Editing a minibinder against the toxin CcdB

The target is the toxin CcdB from Desulfuromonadia.

Target sequence: MAQFDVYENADPESRTVIPFLLDVQHDLHQKLATRTVIPLVPIFSTDMEIKKLCPRFKVMGQDVAMSTPEMAGYPVCDLGIKVMSLTEDRTEILGAIDFLLSGF

Starting binder: SRLYRLVDLAERRDFKAAAEELRAAVREEPPNEAFYQFWTVLAVLASSAGEEERRELEGFAREFKAAKKSEKMEVVRRFIRHIAAQ

The predicted pose of the binder on its target:
Amino acid sequence: MAQFDVYENADPESRTVIPFLLDVQHDLHQKLATRTVIPLVPIFSTDMEIKKLCPRFKVMGQDVAMSTPEMAGYPVCDLGIKVMSLTEDRTEILGAIDFLLSGF
Amino acid sequence: SRLYRLVDLAERRDFKAAAEELRAAVREEPPNEAFYQFWTVLAVLASSAGEEERRELEGFAREFKAAKKSEKMEVVRRFIRHIAAQ
Repeated sequence: MAQFDVYENADPESRTVIPFLLDVQHDLHQKLATRTVIPLVPIFSTDMEIKKLCPRFKVMGQDVAMSTPEMAGYPVCDLGIKVMSLTEDRTEILGAIDFLLSGF
Repeated sequence: SRLYRLVDLAERRDFKAAAEELRAAVREEPPNEAFYQFWTVLAVLASSAGEEERRELEGFAREFKAAKKSEKMEVVRRFIRHIAAQ
């Protein structure tokens, strides 16, 4: 469990709409019972126009967008299987979060 | 796992094999898992689709979202027939 790990959404009710969760919580804060996550949603079924706010990645063959405004706390015990890490994209991910929170 | 096989088949655009594997999912797995695997194949195919194919795949996605829960599996079966004919 590390910052920028991507997990399958284990919730059968929501996983077709939100297939993945991106962990954005810094590794310094790993002992908390929750993670701060952002949904990764297929761009196929939605069109998120602001690429700086909602950057795009490929996860398990799917083009997804980071739904940054839907950032939320998520129980560690509910996280699904880790499918990859987006640590190589940290600058773009953190840039989107900064843009959401500060407007810059 | 079946999910990872479906992703590989859809990435390679092996329509007949993907259709057969989805048909097996409908037969063998709980409906919610079959729905997720159906959605995954749609999303993977759409990621490499041209404009016309993407519109067709978006059509199946809209029908699935709009269908009552008891009718969603028929949307999945119709999608399977569609890709098997490709």

All structures and binding effects here are computed, not measured, and reflect how a structure prediction model judges the interface.

The first mutant is p.Glu11Phe, in the binder's helix 1, where Glu11 rests against the target's loop residue Gly61. The edit is expected to hurt, and the model finds no convincing bound arrangement. Glycine has no side chain for a ring to pack against, so phenylalanine may add bulk with little in return.

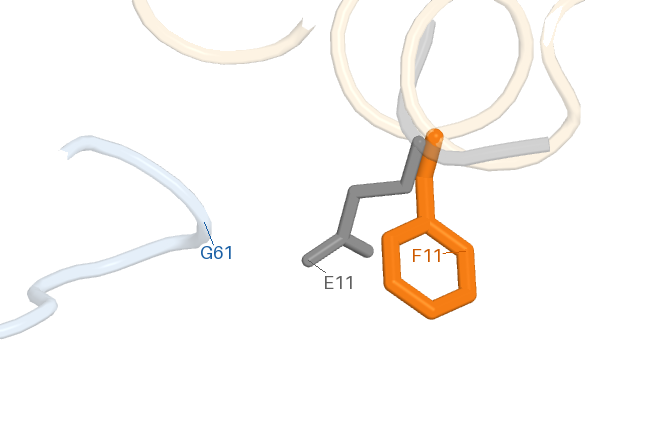
The p.Glu11Phe edit by target Gly61, with the old side chain gray, the new one orange and target residues blue. Throughout, dashed lines are the polar contacts of just the one model drawn; some don't hold up in repeat predictions, and the text doesn't count them.

In helix 4, p.Glu58Leu replaces a glutamate that only grazes the target's Phe44. Predicted binding is about unchanged. Leucine does pack against Phe44, a sensible hydrophobic pairing, but that apparently adds little, and Glu58 stays.

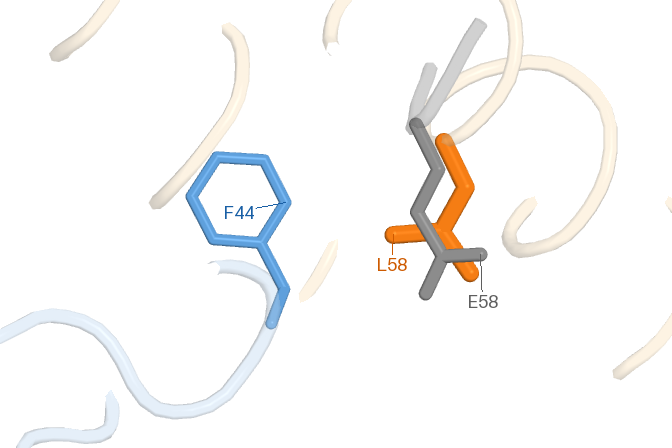
The p.Glu58Leu edit beside target Phe44.

Binder Leu3, in helix 1, lies against the target's Met60, and p.Leu3Tyr makes it aromatic. By the model, this mutant is less likely to bind. Its placement is uncertain, but a rigid ring plausibly fits the methionine less well than leucine's compact, branched side chain.

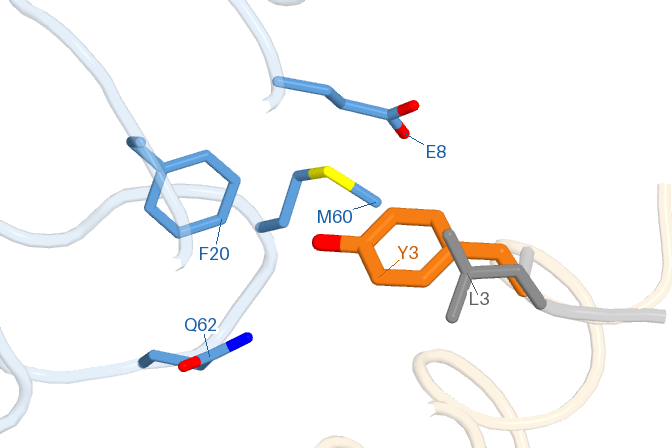
The p.Leu3Tyr mutant overlaid on the earlier pose, with target Glu8, Phe20, Met60 and Gln62.

With p.Ser47Asn, the edit falls on a helix 3 serine that touches the target's Asp63 and hydrogen bonds to its backbone. This is expected to hurt. No reliable complex emerges; asparagine can also form hydrogen bonds, but it may be too long for a spacing that suits serine's hydroxyl.

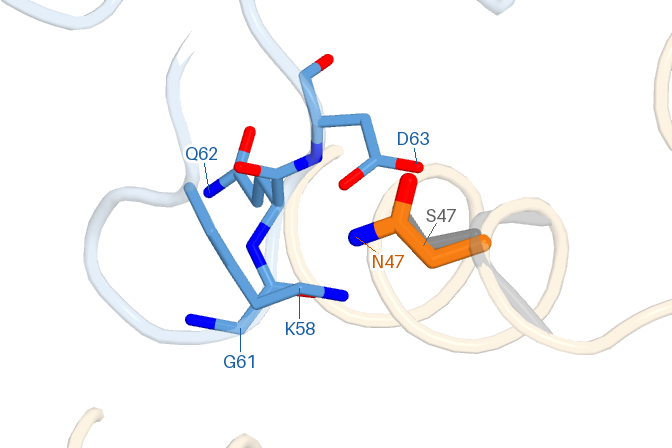
The p.Ser47Asn mutant overlaid on the earlier pose, with target Lys58, Gly61, Gln62 and Asp63.

Also in helix 3, p.Thr40Asn changes a threonine that just brushes the target's strand residue Gln62. The model makes this mutant much more likely to bind. Asn40 hydrogen bonds to Gln62, probably because its amide reaches farther than threonine's hydroxyl. The helix also seems better seated: binder Tyr36 gains packing on target Glu8 and a hydrogen bond to the Pro19 backbone, while binder Ala43 meets target Pro42. This becomes the best design so far.

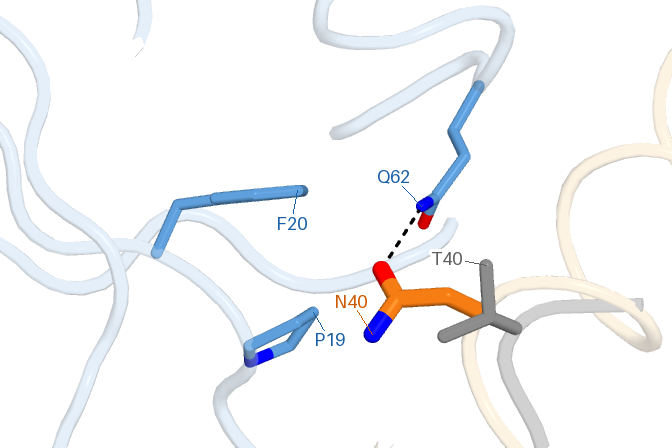
The p.Thr40Asn edit with target Pro19, Phe20 and Gln62.

Next comes p.Ala61Asn, at a helix 4 alanine that sits against the target's Phe44. It is expected to hurt badly, and the model cannot settle on a binding mode. A larger, polar amide is probably a poor substitute for a methyl group tucked against an aromatic ring.

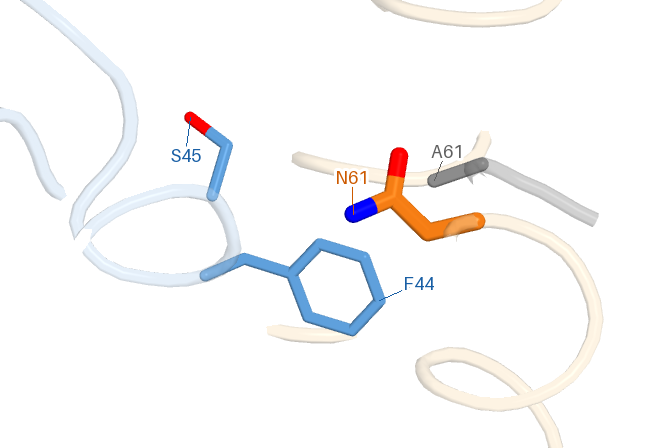
The p.Ala61Asn edit near target Phe44 and Ser45.

The p.Val7Pro mutant alters another helix 1 residue that packs against the target's Met60. Binding becomes far less likely, by the model, with no dependable placement on the target. Proline lacks the backbone NH needed for helical hydrogen bonding, so it may distort the helix that presents Leu3 and Tyr4 to the same methionine.

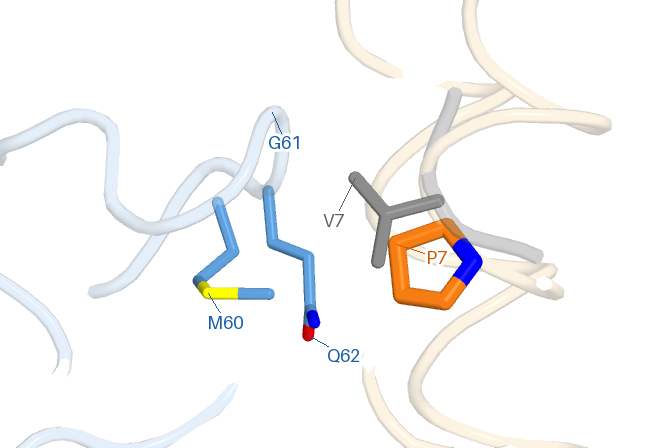
The p.Val7Pro edit with target Met60, Gly61 and Gln62.

Near the start of helix 3, p.Glu33Asp shortens a residue that forms a salt bridge with the target's Arg15. The edit is expected to help. Asp33 keeps the bridge, while binder Trp39 loses contact with target Phe44, so the contacts do not explain the gain. Possibly the shorter side chain holds its charge in place with less flexibility. Asp33 joins Asn40 in the best design so far.

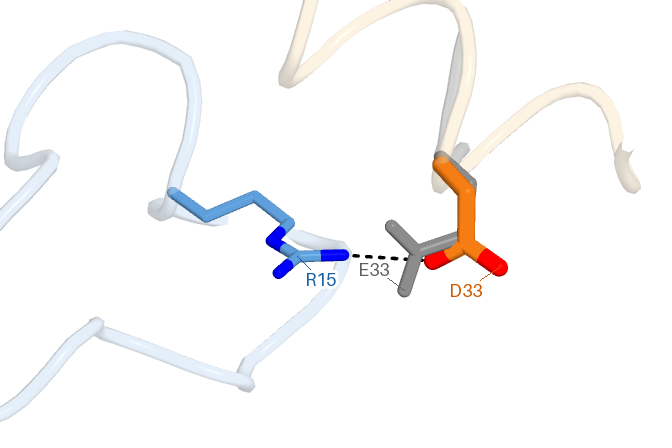
The p.Glu33Asp edit beside target Arg15.

Binder Leu3 now touches the target's Glu8 as well as Met60, and p.Leu3Phe swaps it for a purely hydrophobic ring. The model rates this mutant much less likely to bind and gives it no trustworthy pose. Since tyrosine also fared poorly, the trouble probably lies in the ring's size and shape more than in tyrosine's hydroxyl.

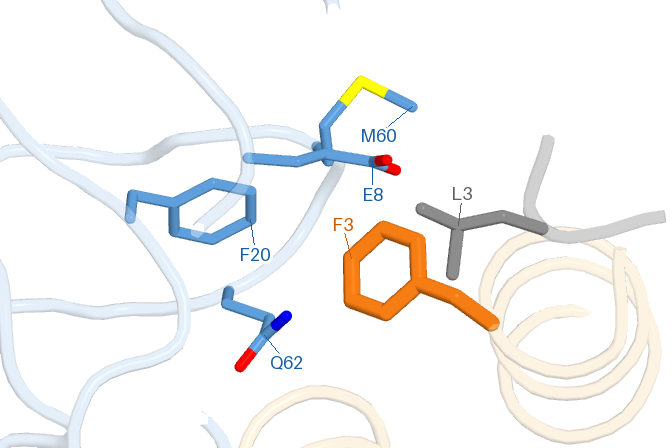
The p.Leu3Phe edit with target Glu8, Phe20, Met60 and Gln62.

In p.Ala43Gly, helix 3 loses a methyl group nestled among the target's Pro42, Phe44 and Gln62. A large drop in binding is predicted. Gly43 only skims Phe44 and Gln62, and binder Val44 loses its packing on Gln62, although binder Trp39 regains Phe44. The methyl likely fills a small hollow, and glycine's flexibility may weaken the helix too.

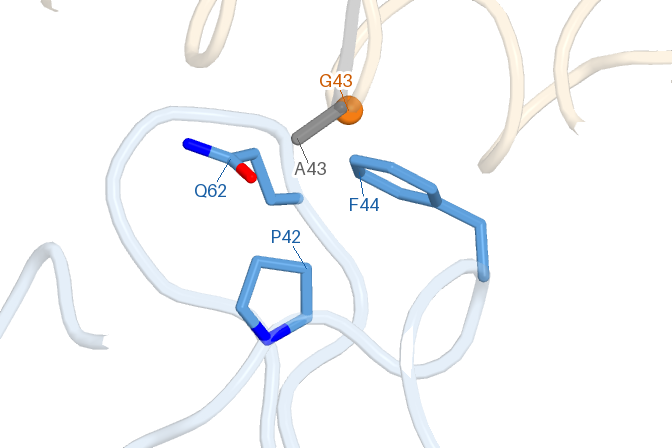
The p.Ala43Gly edit among target Pro42, Phe44 and Gln62.

One position along, p.Val44Ile enlarges a valine that contacts the target's Gly61 and Gln62. The model sees no real difference. Ile44 keeps Gly61 but not Gln62, and other contacts shuffle. Binder Tyr4 gains a hydrogen bond to the target's Val83 backbone and binder Leu57 reaches Phe44, for example, while binder Ala43 loses Phe44. Gains and losses seem to cancel, and valine stays.

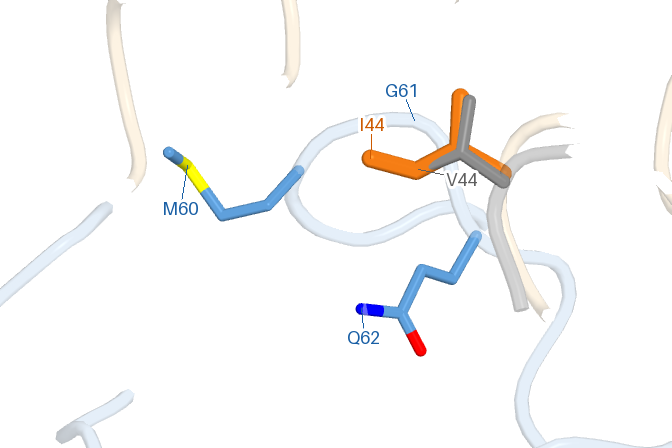
The p.Val44Ile edit with target Met60, Gly61 and Gln62.

The p.Glu58Trp mutant puts the largest side chain where the binder's glutamate makes glancing contact with target Phe44. This is expected to hurt a great deal, and the predicted docking becomes unreliable. Leucine was tolerated here, so losing the charge is an unlikely cause; the indole may simply need more room than there is.

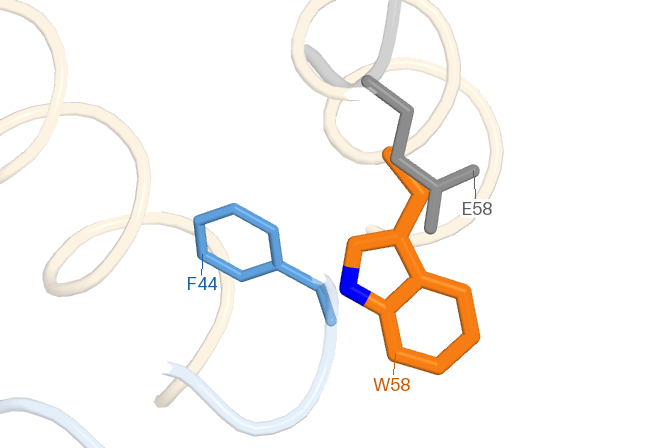
The p.Glu58Trp edit beside target Phe44.

Binder Trp39, in helix 3, packs against the target's Thr16 and Val17 and hydrogen bonds to the Thr16 backbone. Replacing it through p.Trp39Tyr leaves the design much less likely to bind, by the model. Tyr39 still touches both residues and reaches target Phe44 and Ser45 too, but the hydrogen bond is gone. The indole's shape and NH donor apparently matter more than touching extra residues.

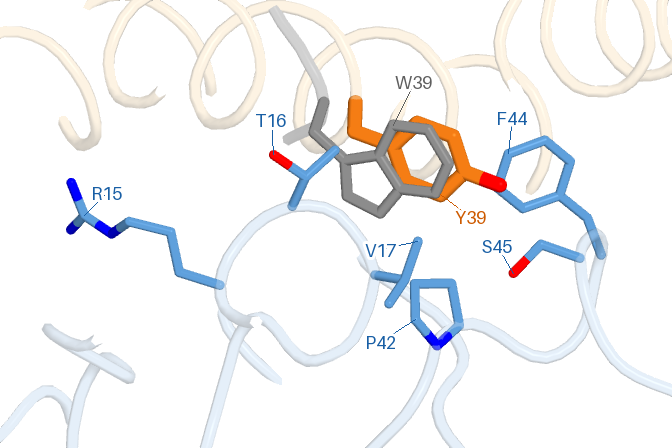
The p.Trp39Tyr edit with target Arg15, Thr16, Val17, Pro42, Phe44 and Ser45.

With p.Asn40Tyr, a phenol replaces the binder amide that hydrogen bonds to the target's Gln62. The edit is expected to hurt severely, and no credible complex is found. Taken with the earlier threonine, this suggests a narrow fit, with threonine too short, tyrosine too bulky and asparagine well matched to the glutamine.

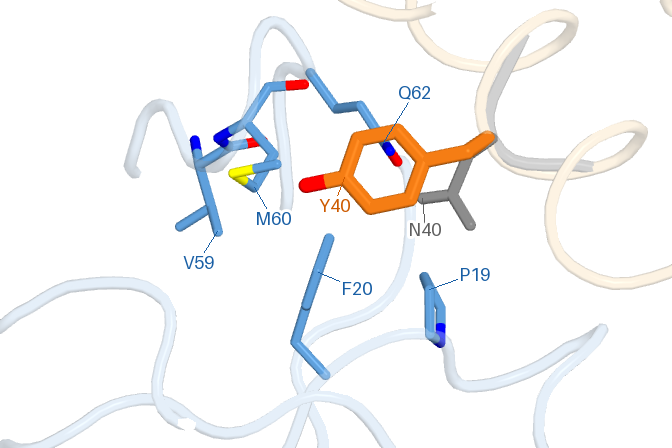
The p.Asn40Tyr mutant overlaid on the earlier pose, with target Pro19, Phe20, Val59, Met60 and Gln62.

Back in helix 1, p.Leu3Pro removes the leucine lying against target Glu8 and Met60. The model considers binding far less likely and cannot place the binder with confidence. Proline is often tolerated in a helix's first turn, so its short reach may matter as much as its backbone. Along with both aromatic mutants, it points to a spot shaped for leucine.

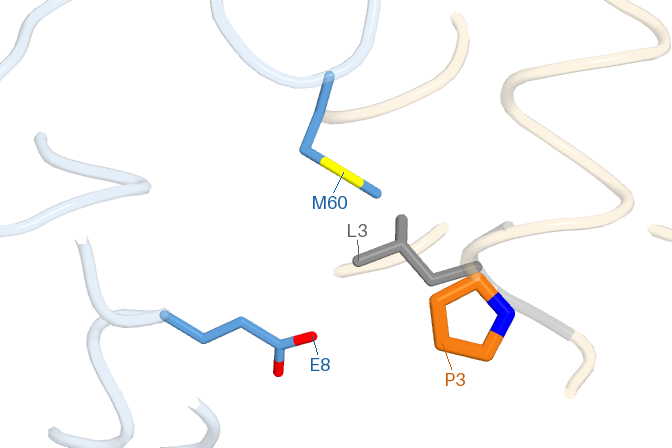
The p.Leu3Pro mutant overlaid on the earlier pose, with target Glu8 and Met60.

The p.Phe35Thr edit changes a helix 3 ring that has only marginal contact with the target's Thr16. It is expected to do considerable harm, leaving no well-defined pose. So light a contact hardly accounts for that. The ring may support the binder's own packing, which a small, polar, beta-branched residue would do poorly.

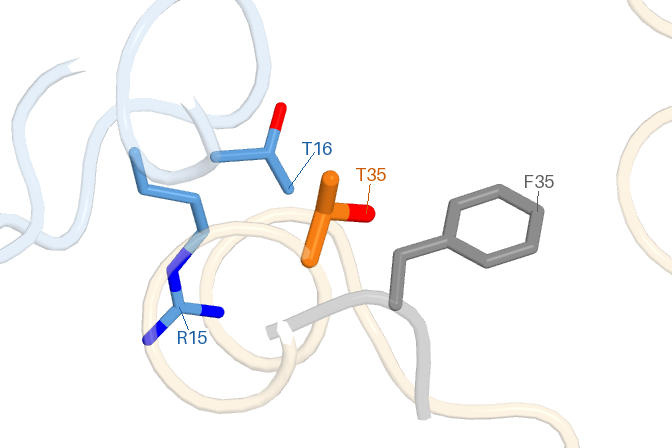
The p.Phe35Thr mutant overlaid on the earlier pose, with target Arg15 and Thr16.

In p.Val44Ala, the binder side chain resting on target Gly61 and Gln62 is trimmed to a methyl. This mutant is much less likely to bind, by the model, and its position on the target is unresolved. Given that isoleucine was tolerated, the site seems to need at least valine's hydrophobic bulk to reach the target's surface.

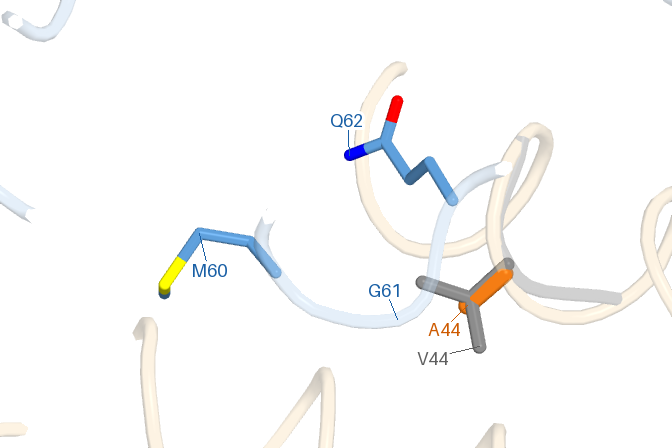
The p.Val44Ala mutant overlaid on the earlier pose, with target Met60, Gly61 and Gln62.

Over in helix 5, p.Val75Ile alters a binder residue with no consistent target contact. The edit is expected to help greatly. Ile75 has no consistent contact either, but helix 3 engages differently. Binder Asn32 gains a hydrogen bond to the target's Pro12 backbone, and both Asn32 and Phe35 pack on target Thr16. Meanwhile, the hydrogen bonds from binder Tyr36 and Trp39 to the backbones of Pro19 and Thr16, respectively, disappear, as does binder Phe64's contact with Thr16. The effect looks indirect, perhaps through better packing within the binder. Ile75 is added to the best design so far.

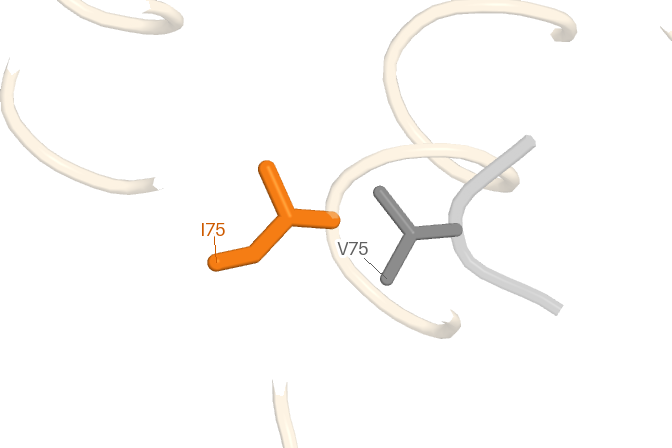
The p.Val75Ile edit, with no target residue near enough to be drawn.

Binder Phe35 now packs against target Thr16, and p.Phe35Ile makes it aliphatic. By the model, binding is far less likely. Ile35 still touches Thr16, but binder Trp39 loses its hydrogen bond to the target's Val17 backbone and its packing on Pro19 and Pro42. New contacts from the binder's Tyr36 to the Pro19 backbone, and from its Trp39 and Lys65 to target Ser45, do not compensate. With threonine also unfavorable, the phenyl ring may be needed to hold helix 3 and Trp39 in position.

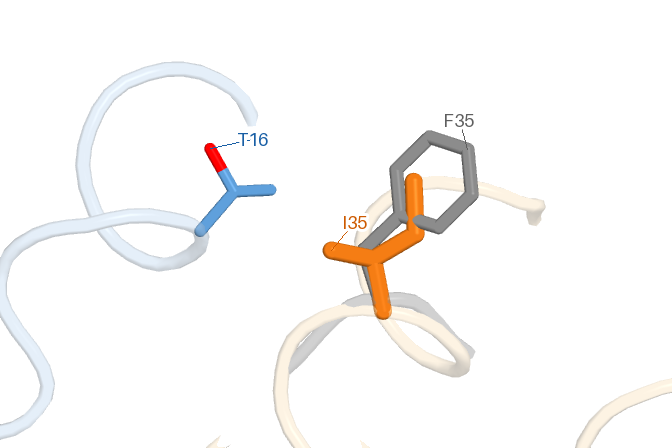
The p.Phe35Ile edit beside target Thr16.

The best design overall is p.Glu33Asp+p.Thr40Asn+p.Val75Ile. By the model, it is much more likely to bind than the starting design, and its interface is predicted with confidence.

Final binder: SRLYRLVDLAERRDFKAAAEELRAAVREEPPNDAFYQFWNVLAVLASSAGEEERRELEGFAREFKAAKKSEKMEIVRRFIRHIAAQ

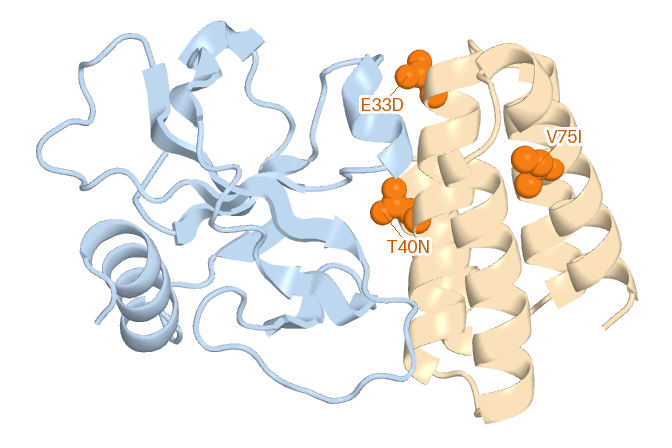
The whole final complex, with the target pale blue, the binder pale orange and the side chains that differ from the start as orange spheres.

The predictions favor a binder whose helix 3 carries most of the interface. They favor an acid at binder position 33 facing target Arg15, with aspartate ahead of glutamate, and asparagine at 40 to hydrogen bond with target Gln62. Tryptophan is preferred at 39, where it spans the target's Thr16, Val17, Pro19, Pro42 and Phe44 and bonds to the Val17 backbone, with phenylalanine at 35 as its likely support. Binder Asn32 and Tyr36 add hydrogen bonds to the target's Pro12 backbone and Glu8, though neither was varied.

Elsewhere, the model favors closely fitted side chains: alanine at binder positions 43 and 61 against target Phe44, valine or isoleucine at 44 against target Gly61, and serine at 47 by the target's Asp63 backbone. In helix 1 it prefers Leu3 and Val7 on target Met60, with Glu11 beside Gly61. Position 58 accepts glutamate or leucine, and isoleucine beats valine at 75, away from the interface.

The predictions argue against aromatic rings at binder positions 3, 11, 40 and 58, proline in helix 1, asparagine at 47 or 61, and smaller replacements at 35, 39, 43 or 44. Extra contacts alone do not improve predicted binding; this target appears to reward side chains of the right size and well-placed polar groups.